# A nanobody meets a glutathione transferase

The starting design is a nanobody modelled against a glutathione transferase from Mesorhabditis belari. Every structure and change in binding described here comes from computation, with nothing measured.

Target sequence: MPNYKFTYFAVRGKGEFIRQLFALAEVEFEDDRFSLGPSGRASTLDRAKWGELKKTTHFGQLPVLKFDGKQLAQANAIAKFLGAEFGFNGSNAYEAALIDSIGIAYDDLFKACRPFYLSWHGVSEESMDDAYKTSVEPGRDKFFPAISKFLGNSKSGFIVGEKISWIDLLVADHCETFIRYNAHYLDKYPEVKAHMEKVHSIPAIKKWIQTRPDTEI

Starting nanobody: QVQLQESGGGLVQPGGSLRLSCAASGGIISHGIMSWVRQAPGEGREWVSSIIVIKGETFYADSVKGRFTIARDNVKNTLYLLMDSLKSDDTAVYYCAKLDQIMFDSFTDHWGQGTQVTVSS

Numbering runs sequentially along each chain, without an antibody scheme. The nanobody's CDR1 and CDR2 loops lie against target loops around Ser43 and Val123. From CDR3, Phe104 reaches target Phe110 and Tyr117, while Phe107 rests against target Phe9 and Leu45. Several binder residues surround target Arg47. Each variant is compared with the baseline, the best design so far.

## CDR3 and the target surface around Tyr117

What does p.Gln101Val do at a binder position with no steady target contact?

Prediction: It is expected to enhance affinity greatly and becomes the baseline. Val101 nestles against target Leu118, His121 and Val123, a largely nonpolar patch that probably suits valine better than a polar amide. Nearby, binder Met103 gains target Phe110, Lys111 and Tyr117, while binder Ile102 gives up target Ala42, Leu118 and His121.

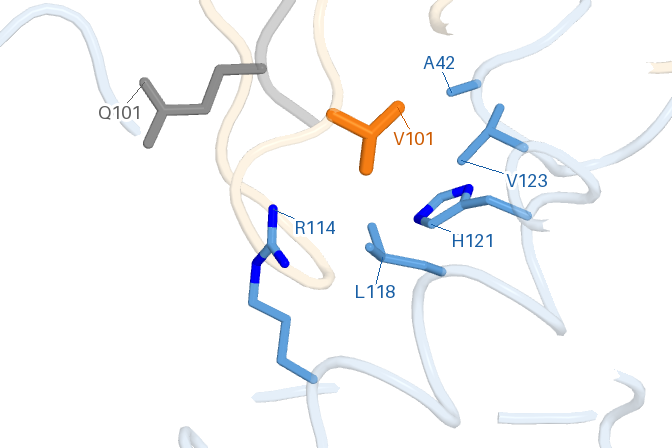
The p.Gln101Val site, with the old side chain gray, the new one orange and target residues, including Leu118, His121 and Val123, blue. These views use one predicted model apiece and draw its polar contacts as dashes; the discussion ignores those that don't recur across predictions.

What about p.Val101Glu/p.Phe104Ser/p.Asp109Ser? Val101 occupies that patch, Phe104 touches target residues including Phe110, Tyr117 and Trp120, and Asp109 forms a salt bridge with target Lys54.

Prediction: This is a far poorer predicted binder. Its placement is too uncertain to describe contacts, though making two hydrophobic contact residues polar is a plausible cause.

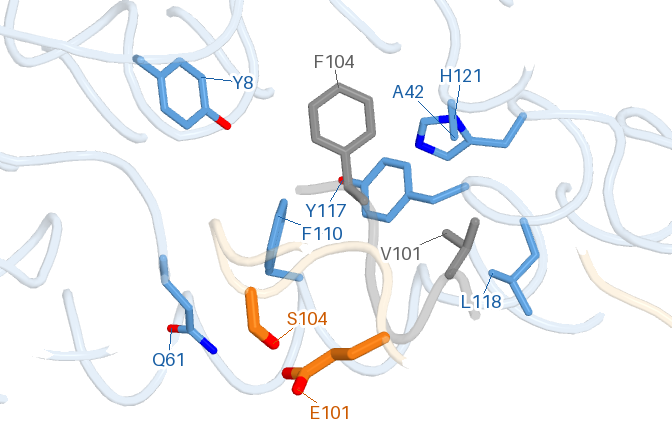
Replacements p.Phe104Ser and p.Val101Glu, overlaid on the baseline's pose near target Phe110, Tyr117 and Leu118.

How does p.Ile102Glu fare, where isoleucine's backbone hydrogen bonds to target Arg114?

Prediction: Expected affinity is about unchanged. Glutamate keeps the bond, which needs no particular side chain.

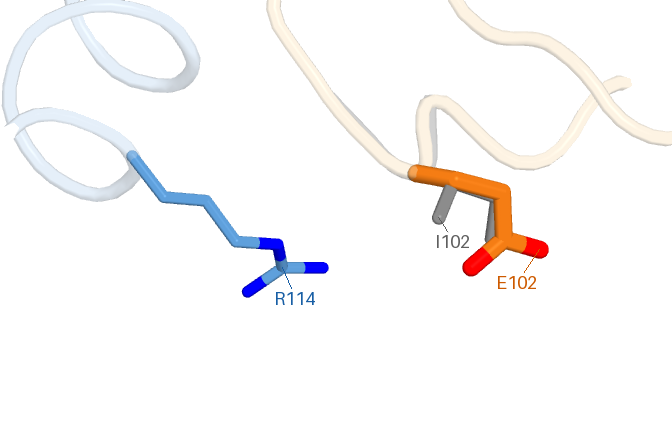
Replacement p.Ile102Glu beside target Arg114.

What follows from p.Leu99Ile/p.Met103Leu/p.Ser106Thr? Leu99 meets target Arg47, Met103 spans target Phe110, Lys111, Arg114 and Tyr117, and Ser106 grazes target Gln61.

Prediction: The combination is expected to reduce affinity. Leu103 loses target Tyr117, while the other two keep their partners. Branched leucine may lack methionine's reach, although its effect is not isolated.

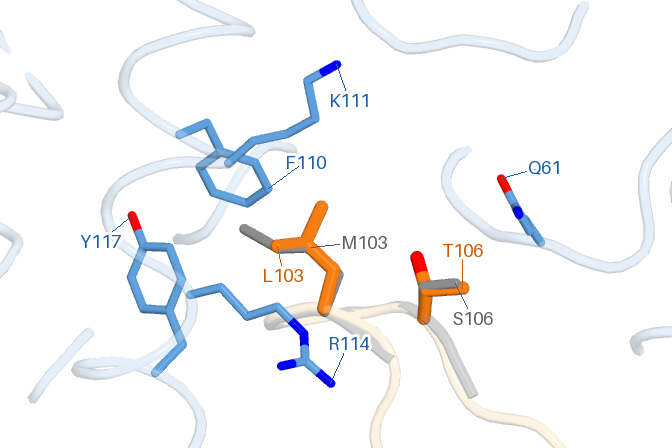
Replacements p.Met103Leu and p.Ser106Thr with target Gln61, Phe110, Arg114 and Tyr117.

Does p.Ser106Glu matter, given serine's glancing contact with target Gln61?

Prediction: Computed binding stays similar. Glu106 lies against target Gln61 and hydrogen bonds to it, perhaps merely replacing bonds to water.

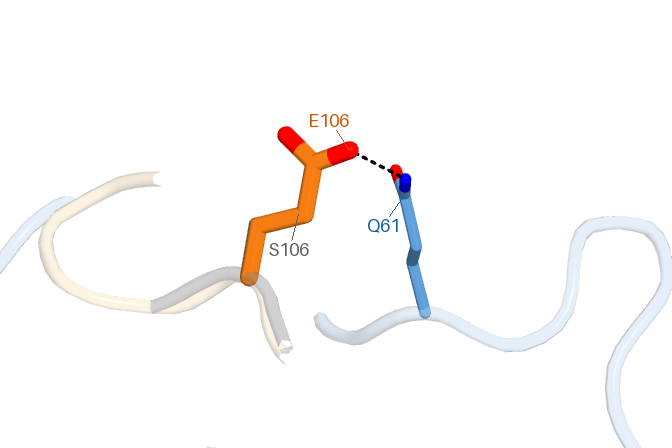
Replacement p.Ser106Glu beside target Gln61.

What happens with p.Gly32Ser/p.Ile54Leu/p.Phe104Val? Gly32 has no steady partner, and Ile54 touches target Val123, Ser124 and Glu125. Phe104 contacts the target's aromatic Phe110, Tyr117 and Trp120, plus Val11, Gly13 and Ile217.

Prediction: This is a better predicted binder, and all three replacements join the baseline. Val104 keeps the aromatic partners and a backbone hydrogen bond to target His121, shedding the rest. Leu54 loses target Val123, and Ser32 remains unengaged. A smaller hydrophobic residue may fit more easily at 104, but the contacts do not explain the gain or assign the credit.

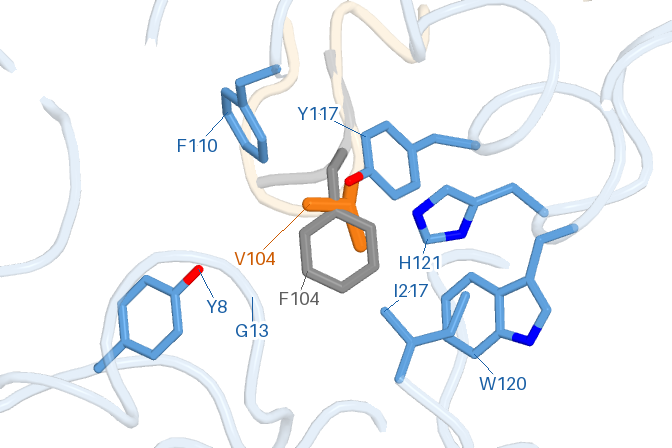
Replacement p.Phe104Val among target Phe110, Tyr117, Trp120 and His121.

## Around target Arg47, Phe9 and Glu125

How does p.Lys98Trp/p.Leu99Gln/p.Phe107Ile compare? Lys98 brushes target Arg47, Leu99 rests on it, and Phe107 contacts target Phe9, Ala42, Leu45 and His121.

Prediction: It is expected to reduce affinity sharply. Trp98 finds no steady partner, while Gln99 hydrogen bonds to target Arg47. Ile107 keeps only target Phe9, adding a backbone bond to target Lys54, and binder Met103 and Val104 lose target Lys111 and Trp120, respectively. Lost aromatic packing at 107 is one possible cause.

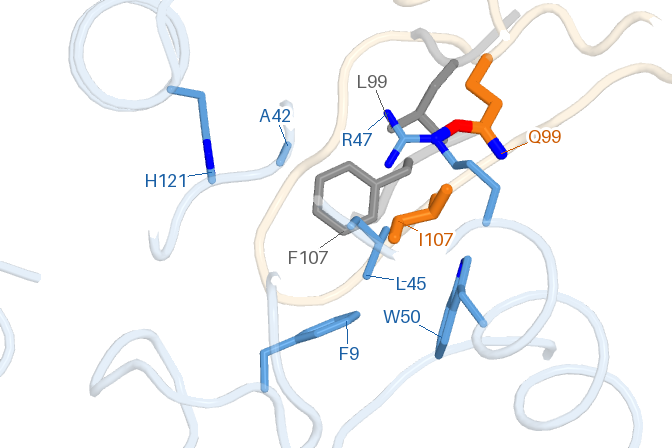
Replacements p.Phe107Ile and p.Leu99Gln with target Phe9, Leu45 and Arg47.

What does p.His31Phe do, where histidine skims target Val123 and Glu125?

Prediction: Modelled affinity hardly moves. Phe31 leans on target Glu125, a charged partner that probably offers a nonpolar ring little.

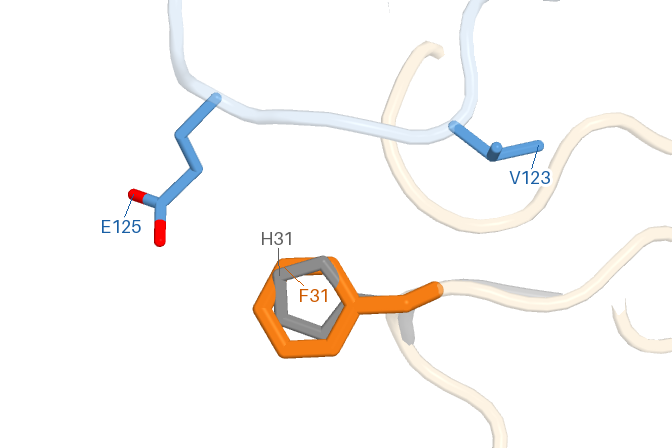
Replacement p.His31Phe near target Val123 and Glu125.

And p.His31Phe/p.Ala97Asp/p.Asp105Met? Besides His31's light contacts, Ala97 grazes target Arg47, and Asp105 touches target Tyr8 and Phe9, hydrogen bonding to the tyrosine.

Prediction: This is a comparable predicted binder. Phe31 again meets target Glu125, and Asp97 forms a salt bridge with target Arg47. Met105 trades the hydrogen bond for contact with target Val11 and Leu36. Binder Met103, Val104 and Phe107 lose some packing, so gains and losses may cancel.

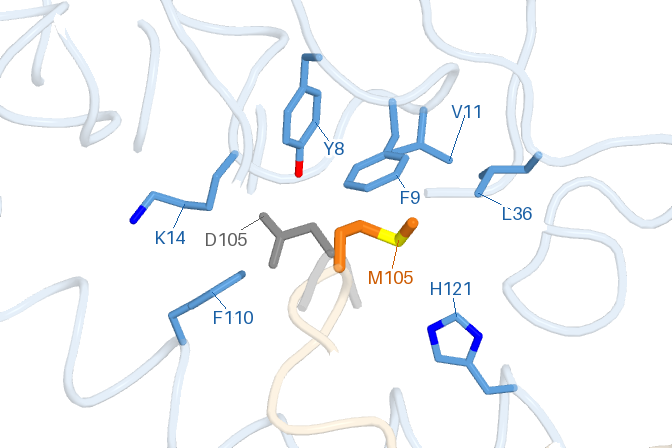
Replacement p.Asp105Met with target Tyr8, Phe9, Val11 and Leu36.

Does p.His110Ser register, where binder His110 only just reaches target Arg47?

Prediction: Expected affinity holds level. Serine's contact is equally faint, suggesting a peripheral position.

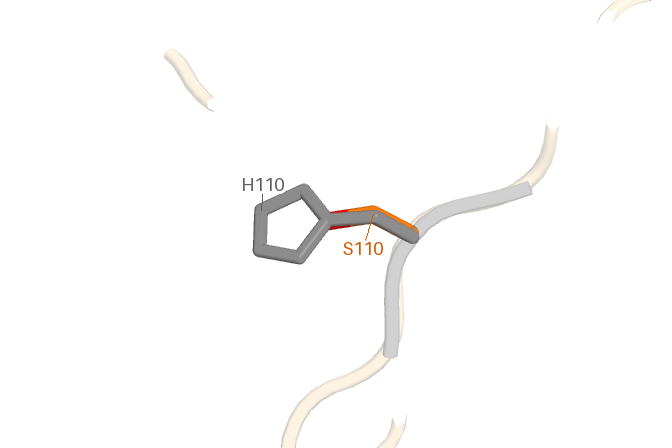
Replacement p.His110Ser, with no target residue close enough to draw.

What if p.Asp109Glu lengthens the side chain paired with target Lys54?

Prediction: Computed binding is much the same. Glu109 forms salt bridges with both target Lys54 and Arg47, but ordering a longer side chain may offset the extra attraction.

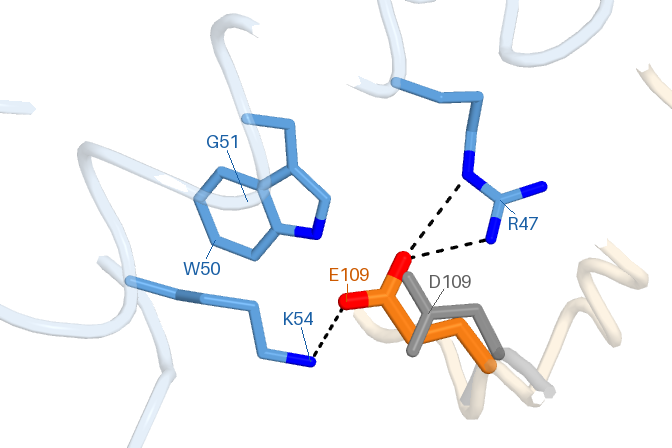
Replacement p.Asp109Glu with target Arg47 and Lys54.

How about p.Ser35Gln/p.Ala97Gln/p.Leu99Asp? All three face target Arg47: Ser35 hydrogen bonds to it, Ala97 brushes it and Leu99 lies against it.

Prediction: A poorer predicted binder results. All three new residues contact target Arg47, Asp99 with a salt bridge, while Gln35 hydrogen bonds to the backbone of target Leu45 instead. Crowding, or stripping water from polar groups, may outweigh these contacts.

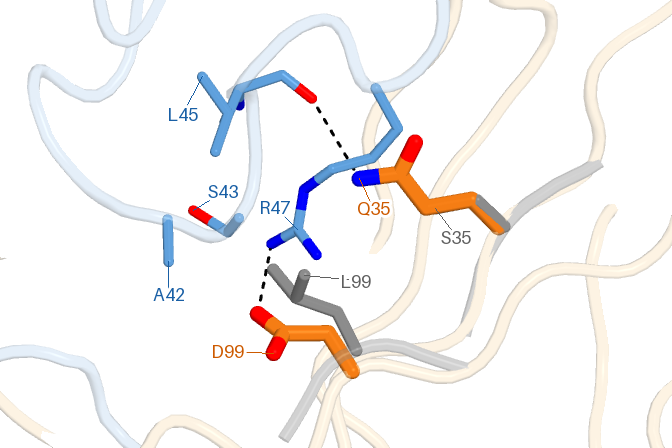
Replacements p.Ser35Gln and p.Leu99Asp near target Leu45 and Arg47.

## CDR2 and the neighbouring loops

What comes of p.Lys55Arg, where lysine rests against target Gly122?

Prediction: No clear change in affinity is expected. Arginine preserves both charge and contact, which probably explains the tie.

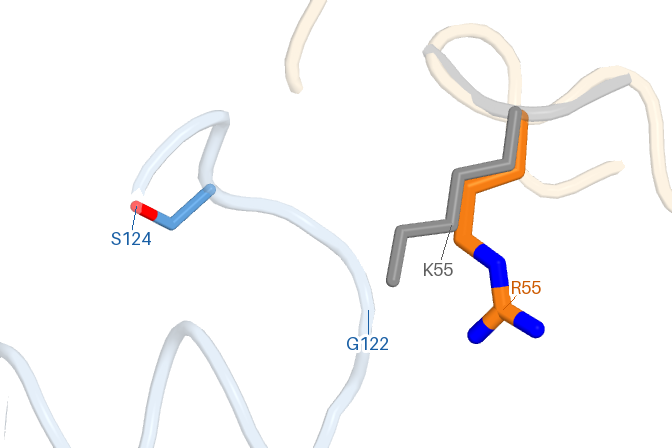
Replacement p.Lys55Arg near target Gly122 and Ser124.

How does p.Phe59His fare at the ring covering target Ser43 and Thr44?

Prediction: The variant is a similar predicted binder. Histidine touches the same small polar residues, which seem to accept either ring.

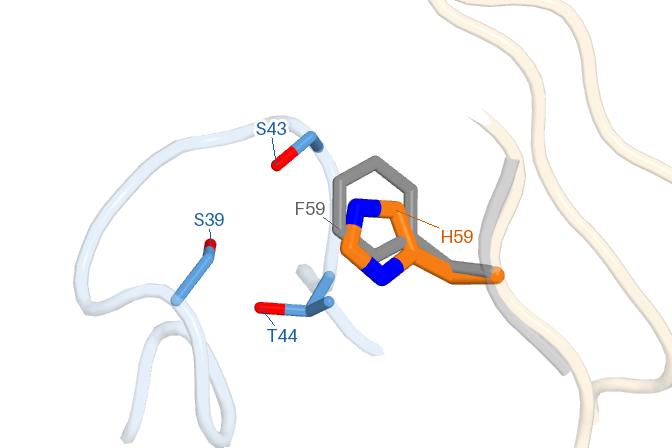
Replacement p.Phe59His with target Ser39, Ser43 and Thr44.

What if p.Ala97Ser adds a hydroxyl where alanine skims target Arg47?

Prediction: Modelled affinity stays about level. Ser97 and the backbone of binder Ile33 both gain hydrogen bonds to target Arg47, possibly no more favorable than bonds to water.

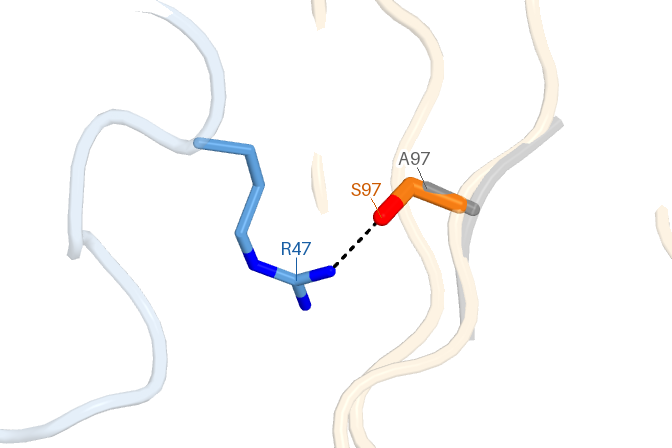
Replacement p.Ala97Ser beside target Arg47.

## Target Arg114 and the loops at Ser43 and Val123

What does p.Leu54Ile/p.Ile102Glu/p.Met103Glu do? Leu54 touches target Ser124 and Glu125, Ile102's backbone bonds to target Arg114, and Met103 spans target Phe110, Lys111, Arg114 and Tyr117.

Prediction: Together they are expected to reduce affinity. Ile54 swaps target Ser124 for Val123, Glu102 adds a salt bridge to target Arg114, and Glu103 loses target Lys111 and Tyr117. Charge at 103 may suit this partly aromatic surface poorly, though the other replacements could contribute.

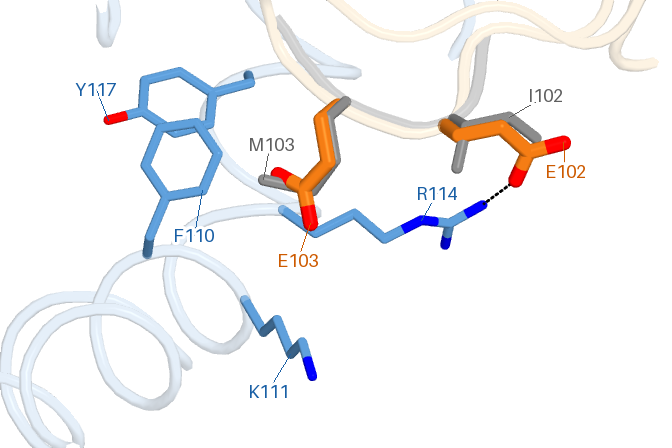
Replacements p.Met103Glu and p.Ile102Glu with target Phe110, Lys111, Arg114 and Tyr117.

What about larger side chains, with p.His31Trp/p.Ser50His/p.Ile52Tyr? His31 skims target Val123 and Glu125, Ser50 grazes target Ser43, and Ile52 sits against that serine.

Prediction: This is a much poorer predicted binder. Trp31 meets target Glu125, His50 reaches target Thr44 and Arg47, and Tyr52 touches target Ser43 and Val123. The latter two also hydrogen bond to the target backbone, at Leu45 and His121 respectively, while binder Ile33 loses target Ser43. These contacts leave the drop unexplained, though added bulk might disturb the fit.

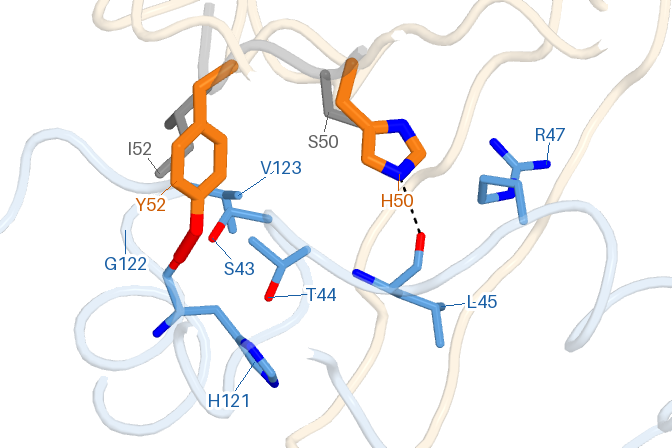
Replacements p.Ile52Tyr and p.Ser50His near target Ser43, Leu45, Arg47 and His121.

How does p.Ile102Glu alone behave on this baseline, where isoleucine's backbone still bonds to target Arg114?

Prediction: Expected affinity is essentially unchanged, although Glu102 keeps that bond and adds a salt bridge to target Arg114. The loss with p.Leu54Ile/p.Ile102Glu/p.Met103Glu therefore probably involves binder position 103 or 54.

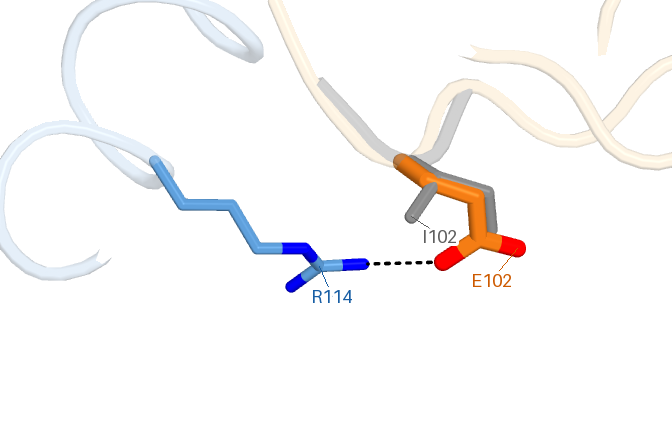
Replacement p.Ile102Glu next to target Arg114.

## The whole interface

The best design carries p.Gly32Ser/p.Ile54Leu/p.Gln101Val/p.Phe104Val. It is a far better predicted binder than the start, with a confidently modelled interface.

Final nanobody: QVQLQESGGGLVQPGGSLRLSCAASGGIISHSIMSWVRQAPGEGREWVSSIIVLKGETFYADSVKGRFTIARDNVKNTLYLLMDSLKSDDTAVYYCAKLDVIMVDSFTDHWGQGTQVTVSS

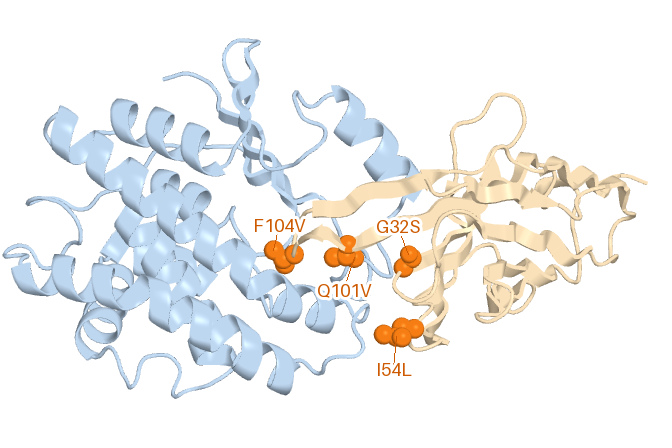
The final complex, target pale blue and binder pale orange, with side chains that differ from the start as orange spheres.

The predictions favor hydrophobic packing from CDR3. The clearest case is valine at binder position 101, against target Leu118, His121 and Val123. Combined replacements suggest, less directly, a long nonpolar methionine at 103, a compact valine at 104 beside the target's aromatic rings, and phenylalanine at 107 against target Phe9 and Leu45. Binder Leu99 is worth keeping against target Arg47, since every combination replacing it fares worse.

Polar contacts surround this core: binder Ser35, Asp105 and Asp109 pair with target Arg47, Tyr8 and Lys54, respectively. Single replacements adding hydrogen bonds or salt bridges bring no clear predicted gain, and binder positions 31, 55, 59, 97, 102, 106, 109 and 110 tolerate those tried alone. The predictions argue against making the hydrophobic CDR3 contacts polar, or enlarging several side chains at once near target Ser43 and Arg47.